Mutating a minibinder against a Gongylonema pulchrum coiled-coil protein

The target was the Atg6/beclin coiled-coil domain-containing protein from Gongylonema pulchrum.

Target sequence: MPGTQPGTSGNLFDMISNSDSALKGPMCEVCTERLLSGMDQHLQELDEECAQYNSLMRSLKERPDTSFLDKTALRAKLSSMKNEEASLLVESKKLEAEEAKLDRELNKRKRELCAVEKQCTSILWKTFRDNHRFHCNS

Starting binder sequence: NDEEKVKESLEKIKELEKKIKDAIRELFKNGKNSELIKIYIKILIAEAKLYFVRLKIAILKILLS

The predicted pose of the binder on its target:
């Protein structure tokens, strides 16, 4: 049987978040549907994982003795997950700051373009009027 | 409680994955604002990863209780 890494759906998300292969421009519909199909498969895997967790929780309510579990290993895993949570919170904060900076830069460019457009419209109108004067003077 | 946190995290993950799918459609539609859409997708992915970790934390706490 081929080895499957349990609980790992990060490959799809890592491809999206790290890759410049997020395609630019009007785009390959096949690539878009492949990504969306991967998301749908991930949701199905999540639903299956939810059923496993719900079954586990039912079992614990009926038979709450967990002495058979390696509690030292579980505590190590919990500590690892808490460290990962802290790292993800830092990353999320950094990304939100980057989004806010980008949004401010785009709004600034929008205002600058509006000002340039207003100036160009004024110049074109003056140029059109002056060409009428030259034509009439000739 | 931790059981409620498990249910809340699962619901949040499903909501976020729907938002990511919609954002991917926007990213590939025109590409004109792709930098802003791309960072929005990264934010959603980071948030989804966060709720996956919180889900696992809640389950581990139940197993350790």
């Amino acid at each position: 049987m081929p080895g499957t890494q349990p609980g790992t759906s990060g490959n799809l998300f890592d491809m999206i978040s790290n890759s410049d292969s997020a395609l630019k421009g009007p785009m390959c519909e096949v690539c878009t549907e492949r990504l969306l199909s991967g998301m749908d498969q991930h949701l199905q895997e999540l639903d299956e994982e939810c059923a496993q967790y719900n079954s586990l929780m039912r079992s614990l309510k009926e038979r709450p003795d967990t002495s058979f579990l390696d509690k030292t290993a579980l505590r190590a895993k919990l500590s690892s997950m808490k460290n990962e949570e802290a790292s993800l919170l830092v990353e999320s904060k950094k990304l939100e700051a980057e989004e806010a900076k980008l949004d401010r830069e785009l709004n600034k460019r929008k205002r600058e373009l509006c000002a340039v457009e207003k100036q160009c419209t004024s110049i074109l109108w003056k140029t059109f009027r002056d060409n009428h004067r030259f034509h009439c003077n000739s | 409680n931790d059981e409620e946190k498990v249910k809340e995290s699962l619901e949040k993950i499903k909501e976020l994955e729907k938002k990511i799918k919609d954002a991917i459609r926007e990213l590939f539609k025109n590409g004109k604002n792709s930098e802003l859409i791309k960072i929005y997708i990264k934010i959603l992915i980071a948030e989804a990863k966060l709720y996956f970790v919180r889900l696992k934390i809640a389950i581990l706490k139940i197993l350790l209780s």

Every structure and binding outcome here came from computation, and none was measured.

The first variant changed the binder's glutamate 17 to phenylalanine, lysine 21 to valine and phenylalanine 52 to glutamate. On the target, Glu17 had hydrogen-bonded to His42, Lys21 had formed a salt bridge with Asp40, and Phe52 had rested against His42 and Leu46. The combination was predicted to leave binding essentially unchanged, so the starting design remained the baseline. The salt bridge disappeared, but binder Glu52 took over hydrogen bonding to target His42, perhaps compensating.

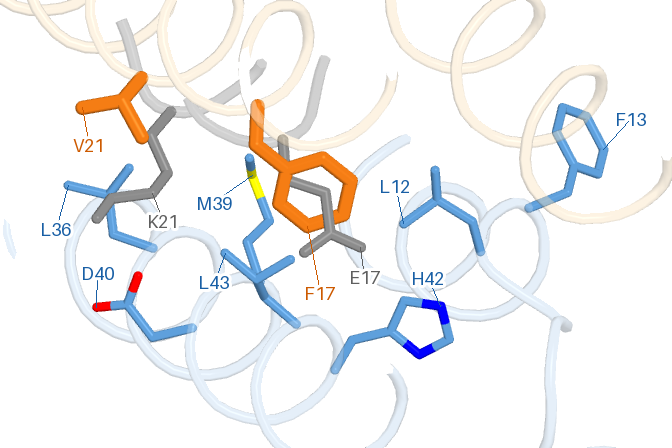
Glutamate 17 to phenylalanine and lysine 21 to valine near target Met39, Asp40 and His42, with old side chains gray, new ones orange and target residues blue. Each close-up shows one of several predicted models, with close polar atoms joined by dashes; the discussion ignores those that don't recur across predictions.

Next came lysine 29 to leucine and isoleucine 39 to leucine. Lys29 had no lasting partner, while Ile39 lay against target Glu98 and Glu99. Predicted binding held steady. Position 29 stayed unengaged and Leu39 met the same glutamates, whose hydrocarbon stems probably accommodated either isomer.

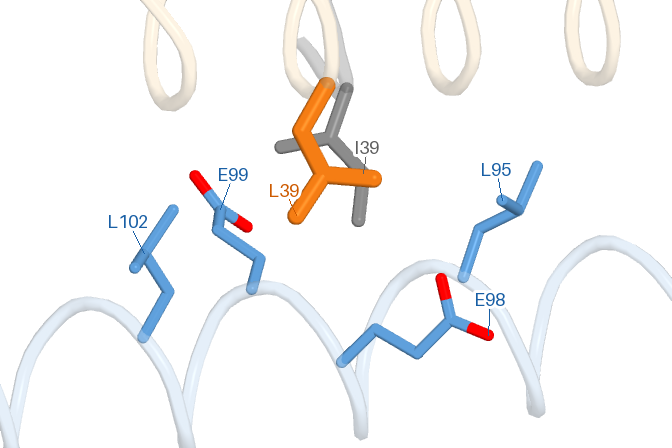
Isoleucine 39 to leucine beside target Leu95, Glu98, Glu99 and Leu102.

Another variant changed phenylalanine 28 to leucine and leucine 36 to lysine, at positions that had touched target Met27 and target Leu102 and Leu106, respectively. Introduced into the baseline, the pair produced no net change in modelled binding. Leu28 kept the methionine and added target Thr32. Lys36 traded hydrophobic packing for salt bridges to target Glu99 and Asp103, apparently an even exchange.

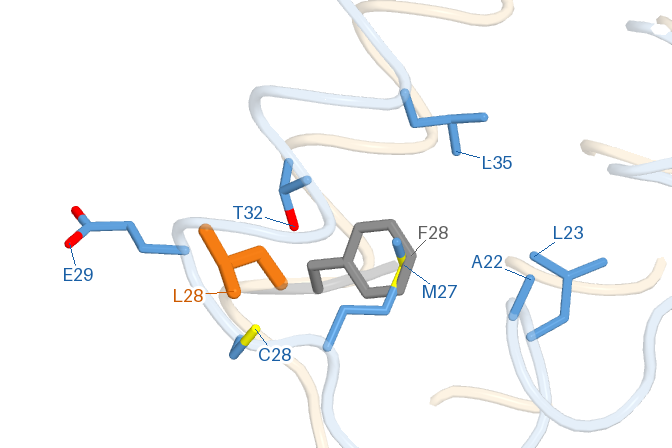
Phenylalanine 28 to leucine near target Met27 and Thr32.

Lysine 32 to glycine, isoleucine 43 to valine and alanine 48 to valine were tried together. Of the old residues, only Ile43 had steady partners, target Leu95, Glu96 and Glu99. As far as predicted binding went, the set was beneficial, and it became the baseline. Val43 kept those partners, Val48 grazed target Leu46, and Gly32, in the loop between the binder's helices, brushed target Leu23 and Gly25. Glycine's backbone freedom may have eased the fit, but no mutation could be credited alone.

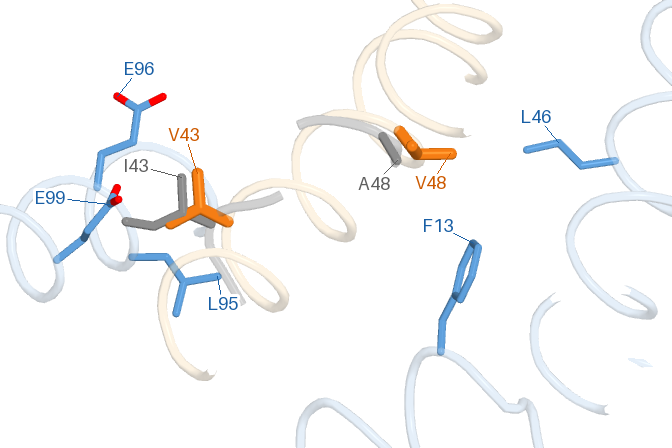
Isoleucine 43 to valine and alanine 48 to valine with target Phe13, Leu46, Leu95, Glu96 and Glu99.

The following variant changed tyrosine 40 to leucine, isoleucine 45 to valine and leucine 64 to phenylalanine. On the target, Tyr40 had skimmed Glu99, Ile45 had met Phe13 and Ile16, and Leu64 had nestled among Lys71, Leu74, Arg75 and Leu78. What these mutations produced in the model was weaker binding, and they were dropped. Leu40 and Val45 kept their partners, while Phe64 lost target Leu78. These modest differences did not clearly explain the decline.

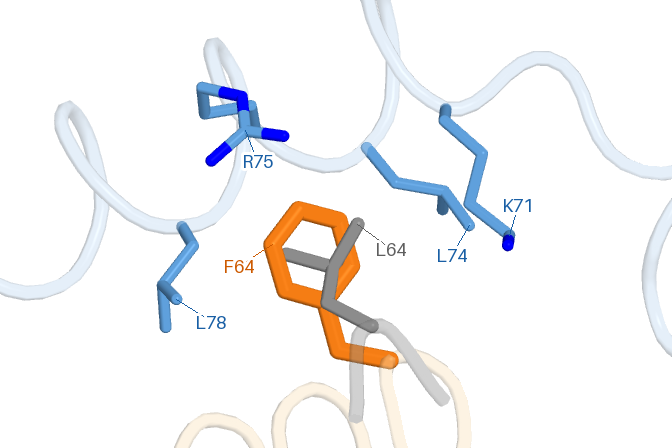
Leucine 64 to phenylalanine among target Lys71, Leu74, Arg75 and Leu78.

Leucine 64 to tryptophan was then combined with lysine 38 to phenylalanine and leucine 60 to isoleucine. Lys38 had touched target Leu23, and Leu60 had touched target Lys77 and Leu78. Binding was predicted to stay about the same. Phe38 added target Ile16 and Ile60 added target Leu74. Trp64 gave up target Leu74 and Leu78 but made a backbone hydrogen bond with target Lys71, so gains may have offset losses.

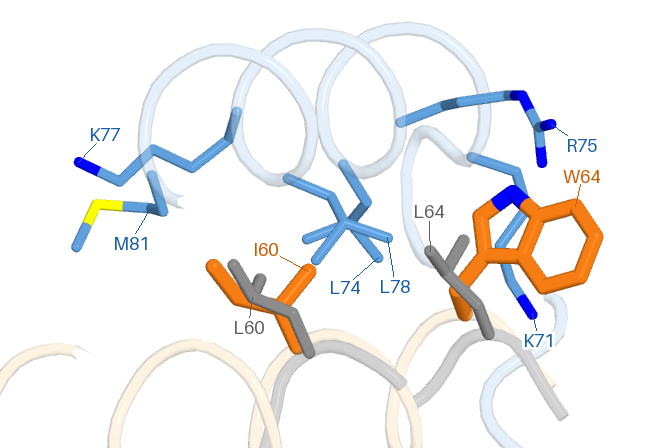
Leucine 64 to tryptophan and leucine 60 to isoleucine near target Lys71, Leu74, Arg75 and Leu78.

Isoleucine 45 to alanine was paired with phenylalanine 52 to threonine. Ile45 had faced target Phe13 and Ile16, while Phe52 by now lay across target Leu46, Glu49, Cys50 and Tyr53. Predicted binding improved, and this variant became the baseline. Ala45 retained its partners and added target Ser17, Thr52 hydrogen-bonded to target His42, and binder Glu17 gained contact with target Phe13. Removing bulk may have let the helices seat more closely, though the mutations were never tested separately.

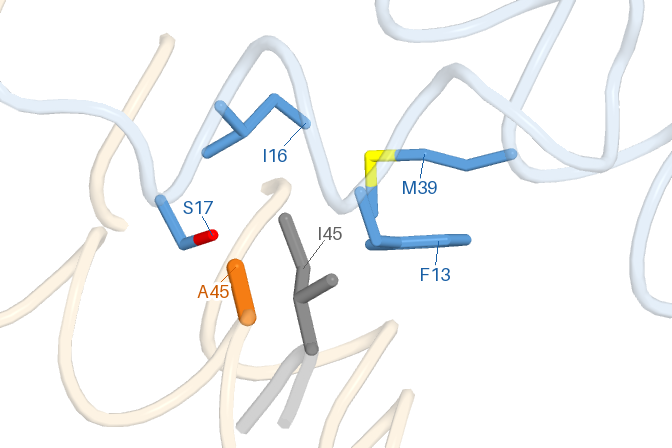
Isoleucine 45 to alanine beside target Phe13, Ile16 and Ser17.

The next mutations were lysine 21 to histidine and phenylalanine 28 to leucine. On the target, Lys21 had touched Leu36 and Met39 and paired with Asp40, while Phe28 had covered Met27, Cys28 and Glu29. They produced no net change in computed binding. Leu28 met target Met27 and Thr32, and His21 kept only target Leu36, again suggesting that the salt bridge was dispensable.

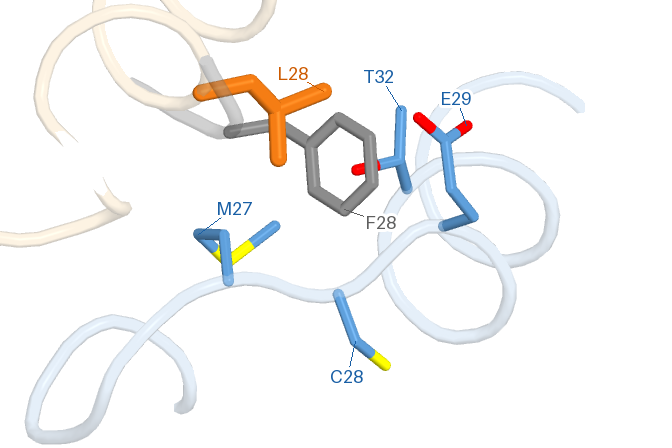
Phenylalanine 28 to leucine with target Met27, Cys28, Glu29 and Thr32.

Arginine 25 to isoleucine came with leucine 36 to methionine. Arg25 had only grazed target Leu36, and the binder's own Leu36 had leaned on target Leu102 and Leu106. For predicted binding, the pair was neutral. Ile25 made no steady contact, while Met36 kept both leucines and reached target Asp103, probably filling much the same hydrophobic role.

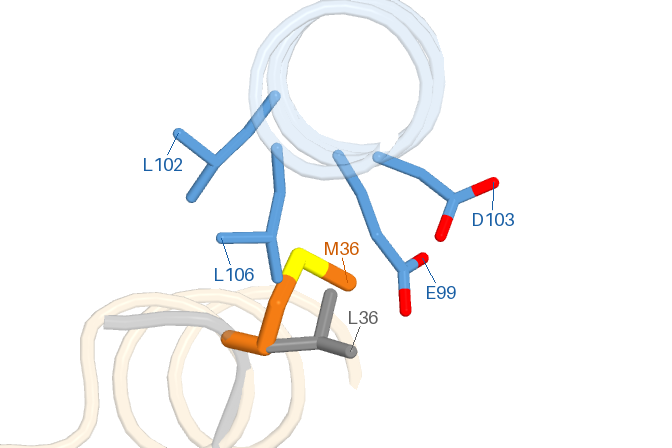
Leucine 36 to methionine beside target Leu102, Asp103 and Leu106.

Phenylalanine 28 to alanine and isoleucine 39 to methionine followed. Phe28 had lain on target Met27 through Glu29, and Ile39 on target Glu98, Glu99 and Leu102. The modelled result was unaltered binding. Ala28 scarcely reached the target, while Met39 extended to target Leu95. Either the ring mattered little or the methionine made up for it.

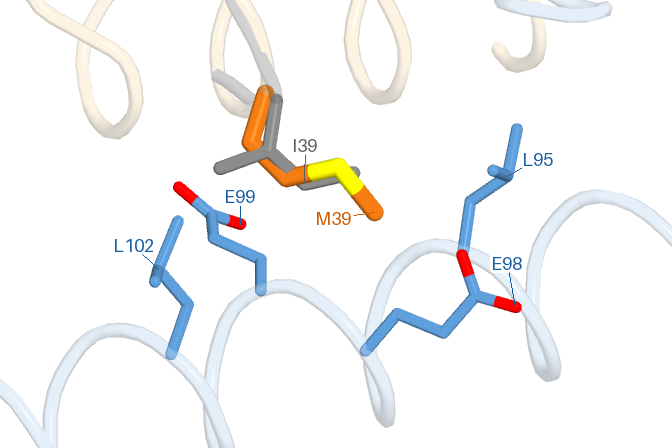
Isoleucine 39 to methionine among target Leu95, Glu98, Glu99 and Leu102.

Another variant changed glutamate 17 to arginine, lysine 38 to arginine and leucine 60 to tyrosine. On the target, Glu17 had contacted Phe13, Met39, His42 and Leu43; Lys38 had hydrogen-bonded to the Leu23 backbone; and Leu60 had touched Lys77, Leu78 and Met81. The set was predicted to weaken binding and was discarded. Tyr60 added target Leu74, but Arg38 lost the hydrogen bond, and Arg17 turned toward target Asp47, keeping only Leu43 of its former partners. The new salt bridge may not have repaid that lost packing.

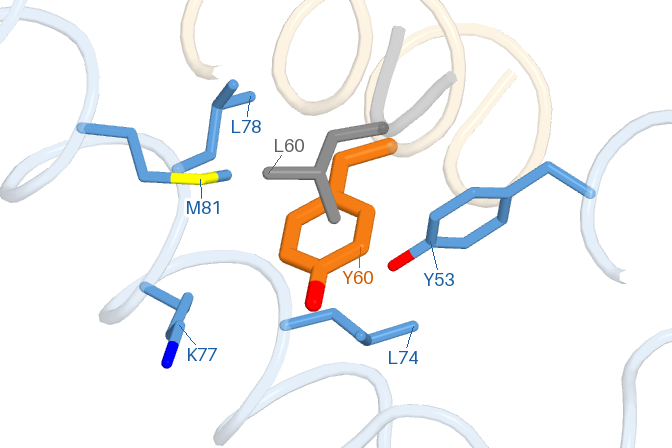
Leucine 60 to tyrosine near target Leu74, Lys77, Leu78 and Met81.

Glutamate 47 to glutamine was tried with isoleucine 59 to methionine. Glu47 had sat near the similarly charged target Glu96, and Ile59 against target Tyr53. Computed binding remained level with the baseline. Gln47 hydrogen-bonded to target Ser92 and Glu96, and Met59 added target Glu49 and Cys50. The contacts looked more favorable and did not explain the absence of a gain.

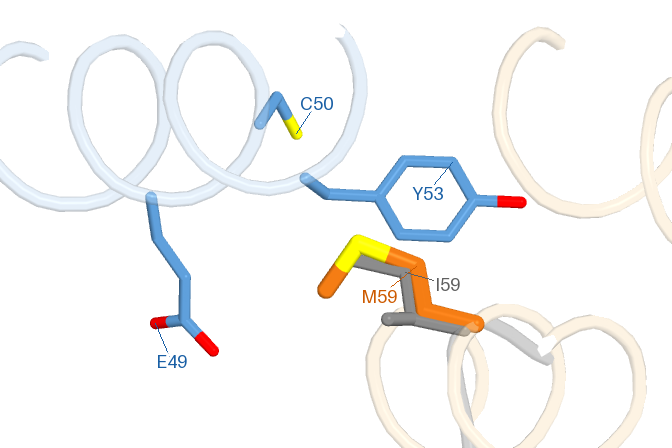
Isoleucine 59 to methionine beside target Glu49, Cys50 and Tyr53.

Then came isoleucine 24 to leucine, leucine 60 to valine and lysine 61 to glutamine. On the target, Ile24 had touched Leu35 and Leu36, Leu60 had spanned Lys77, Leu78 and Met81, and Lys61 had rested on Leu78 near the positive Lys82. Together they brought no appreciable change in predicted binding. Gln61 removed the like-charge pairing, but Leu24 lost target Leu36 and Val60 exchanged target Lys77 for Leu74. Small effects may have cancelled.

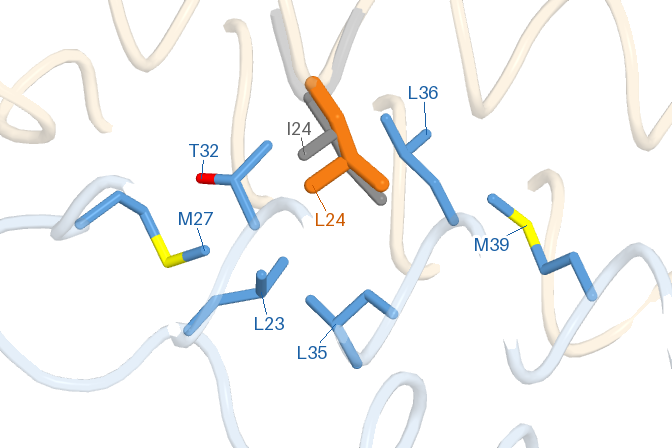
Isoleucine 24 to leucine near target Leu35, Leu36 and Met39.

Isoleucine 13 to tryptophan was combined with threonine 52 to serine. Ile13 had packed against target Leu46, and Thr52 had hydrogen-bonded to target His42. For predicted binding, the pair was severely detrimental and was not kept. The binder shifted position, neither new residue held a steady contact, and binder Glu17 lost target Phe13 and Met39. Tryptophan may have been too bulky for this site, although serine's missing methyl group could also have contributed.

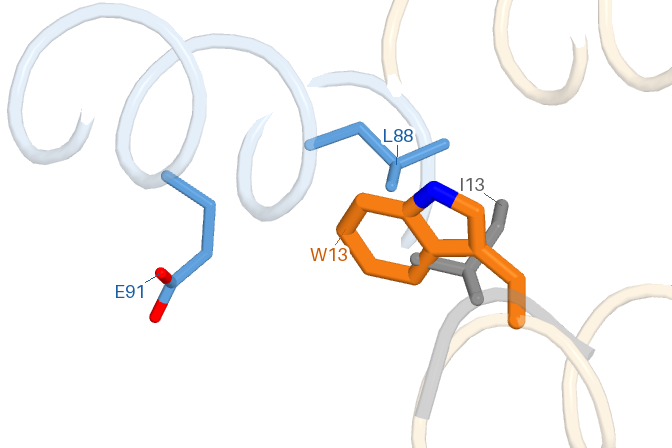
Isoleucine 13 to tryptophan with target Leu88 and Glu91, the old binder overlaid on the new pose.

Leucine 60 to tyrosine returned alongside leucine 27 to phenylalanine and phenylalanine 28 to tryptophan. Leu60 had touched target Lys77, Leu78 and Met81, and both other positions had touched target Met27. What emerged was unaltered binding in the model. Phe27 moved to target Leu23, Trp28 met target Pro26 and Met27, and Tyr60 again added target Leu74. Its tolerance here suggested that the arginines were likelier causes of the earlier decline with Tyr60.

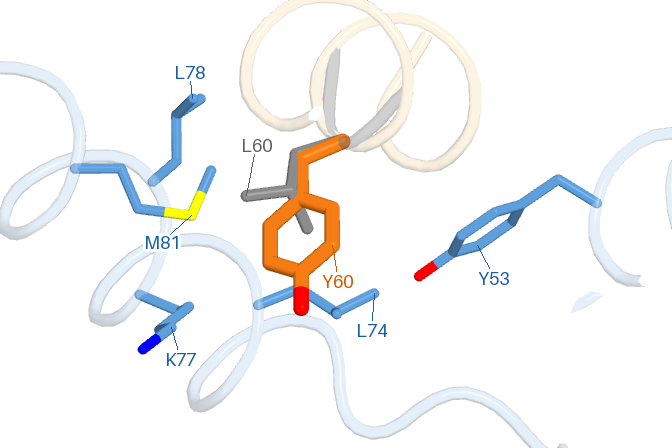
Leucine 60 to tyrosine with target Tyr53, Leu74, Lys77, Leu78 and Met81.

Arginine 25 to isoleucine was next paired with alanine 46 to glycine. Arg25 had brushed target Leu36, and Ala46 had touched target Ser92. Binding was predicted to be essentially unaffected. Ile25 again had no partner and Gly46 only skimmed target Ser17 and Leu95, so the lost contacts probably contributed little.

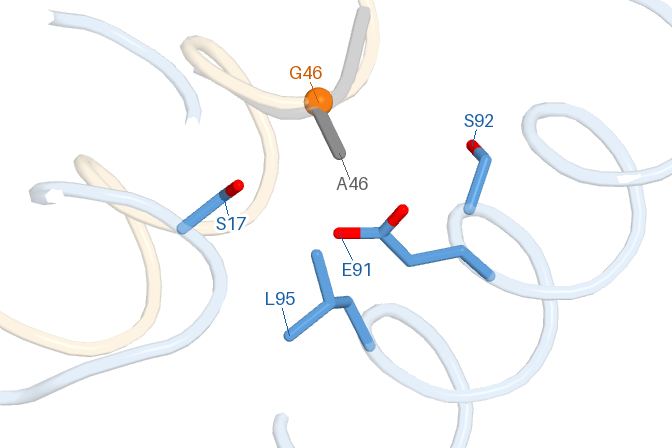
Alanine 46 to glycine near target Ser17, Glu91, Ser92 and Leu95.

Leucine 10 to glutamate came with lysine 14 to arginine. Leu10 had lightly touched target Leu46, Asp47 and Cys50, and Lys14 had lain on target Leu43. Modelled binding held steady. Glu10 put a negative charge near target Asp47, while Arg14 formed a salt bridge with that aspartate, possibly balancing it. Binder Thr52 lost its hydrogen bond to target His42, suggesting that this bond was not essential.

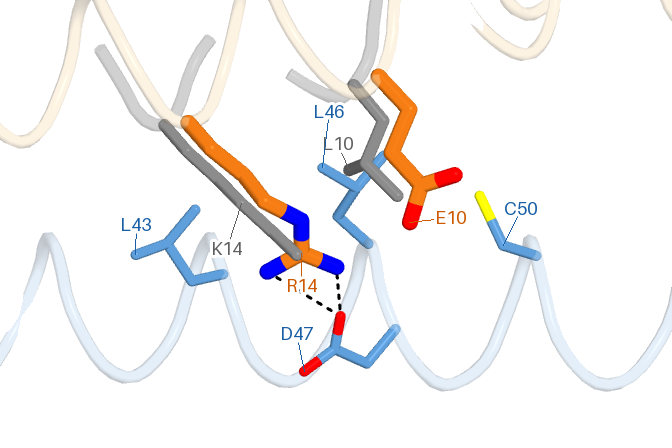
Leucine 10 to glutamate and lysine 14 to arginine near target Leu43, Leu46, Asp47 and Cys50.

Another variant changed serine 9 to alanine, isoleucine 24 to leucine and phenylalanine 28 to leucine. Ser9 had no regular partner, Ile24 had met target Leu35 and Leu36, and Phe28 had covered target Met27 through Glu29. These produced no net change in expected binding. Ala9 stayed unengaged, Leu24 lost target Leu36, and Leu28 lost target Met27. New hydrogen bonds from binder Gly32 and Lys38 to the target's loop backbone may have compensated.

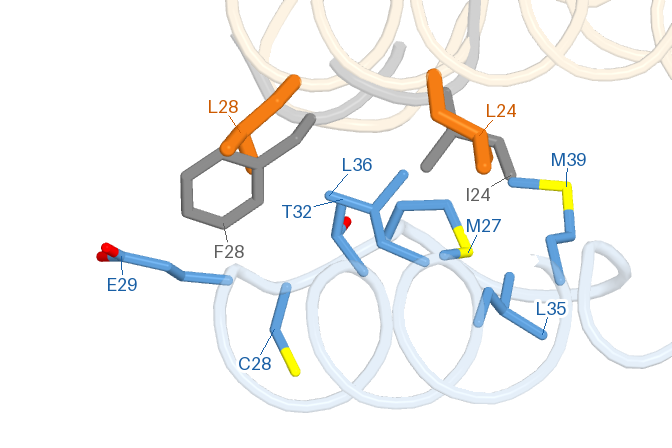
Isoleucine 24 to leucine and phenylalanine 28 to leucine near target Met27, Cys28, Glu29, Leu35 and Leu36.

Leucine 36 to lysine was then tried with glutamate 47 to asparagine. Leu36 had touched target Leu102 and Leu106, and Glu47 had sat near target Glu96. As far as predicted binding went, the pair was neutral. Lys36 kept target Leu106 and paired with target Asp103, while Asn47 hydrogen-bonded to target Ser92. As with glutamine, removing the charge at position 47 brought no evident benefit, perhaps because the repulsion was mild.

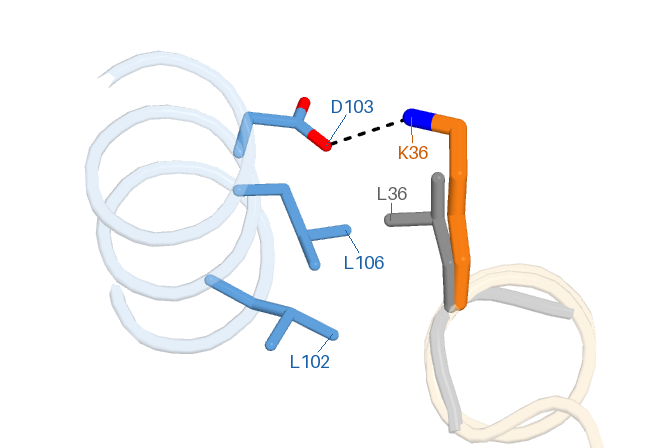
Leucine 36 to lysine beside target Leu102, Asp103 and Leu106.

The best design overall carried lysine 32 to glycine, isoleucine 43 to valine, isoleucine 45 to alanine, alanine 48 to valine and phenylalanine 52 to threonine. It was predicted to bind better than the start, with a confidently modelled interface.

Final binder sequence: NDEEKVKESLEKIKELEKKIKDAIRELFKNGGNSELIKIYIKVLAAEVKLYTVRLKIAILKILLS

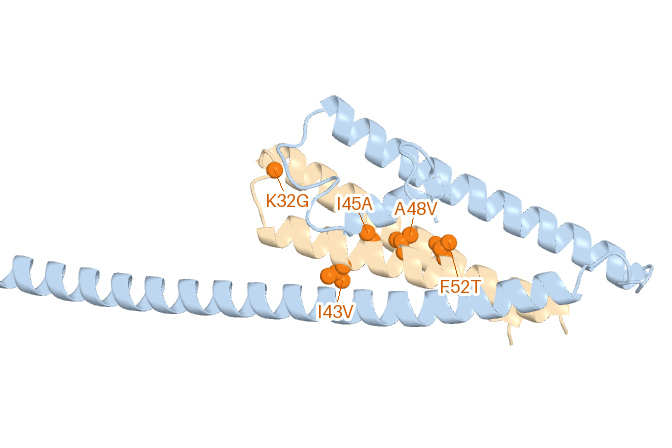
The final complex, with the target pale blue, the binder pale orange and side chains that differ from the start as orange spheres.

The predictions favored a binder with mostly aliphatic packing along both helices. On the first, Ile13, Ile20 and Ile24 covered target Phe13, Leu35, Leu36, Met39 and Leu46, while Glu17 packed nearby and hydrogen-bonded to target His42. On the second, Leu50, Val53, Ile57, Leu60 and Leu64 followed the target's stripe of Leu74, Leu78, Met81, Leu88 and Leu89. Binder Lys49, Arg54 and Lys56 supplied positive charges for target Asp14 and Glu91, Glu85, and Glu49, respectively, though these positions were never varied.

The favored combinations placed glycine at binder position 32, valines at 43 and 48, and compact alanine and threonine at 45 and 52, facing target Phe13 and His42. Binder positions 28, 36, 39 and 60 tolerated varied side chains, and extra contacts or relieved repulsion did not reliably help predicted binding. The predictions argued most strongly against tryptophan 13 with serine 52, and also against the sets containing arginines 17 and 38, or leucine 40, valine 45 and phenylalanine 64, although no single mutation could be blamed.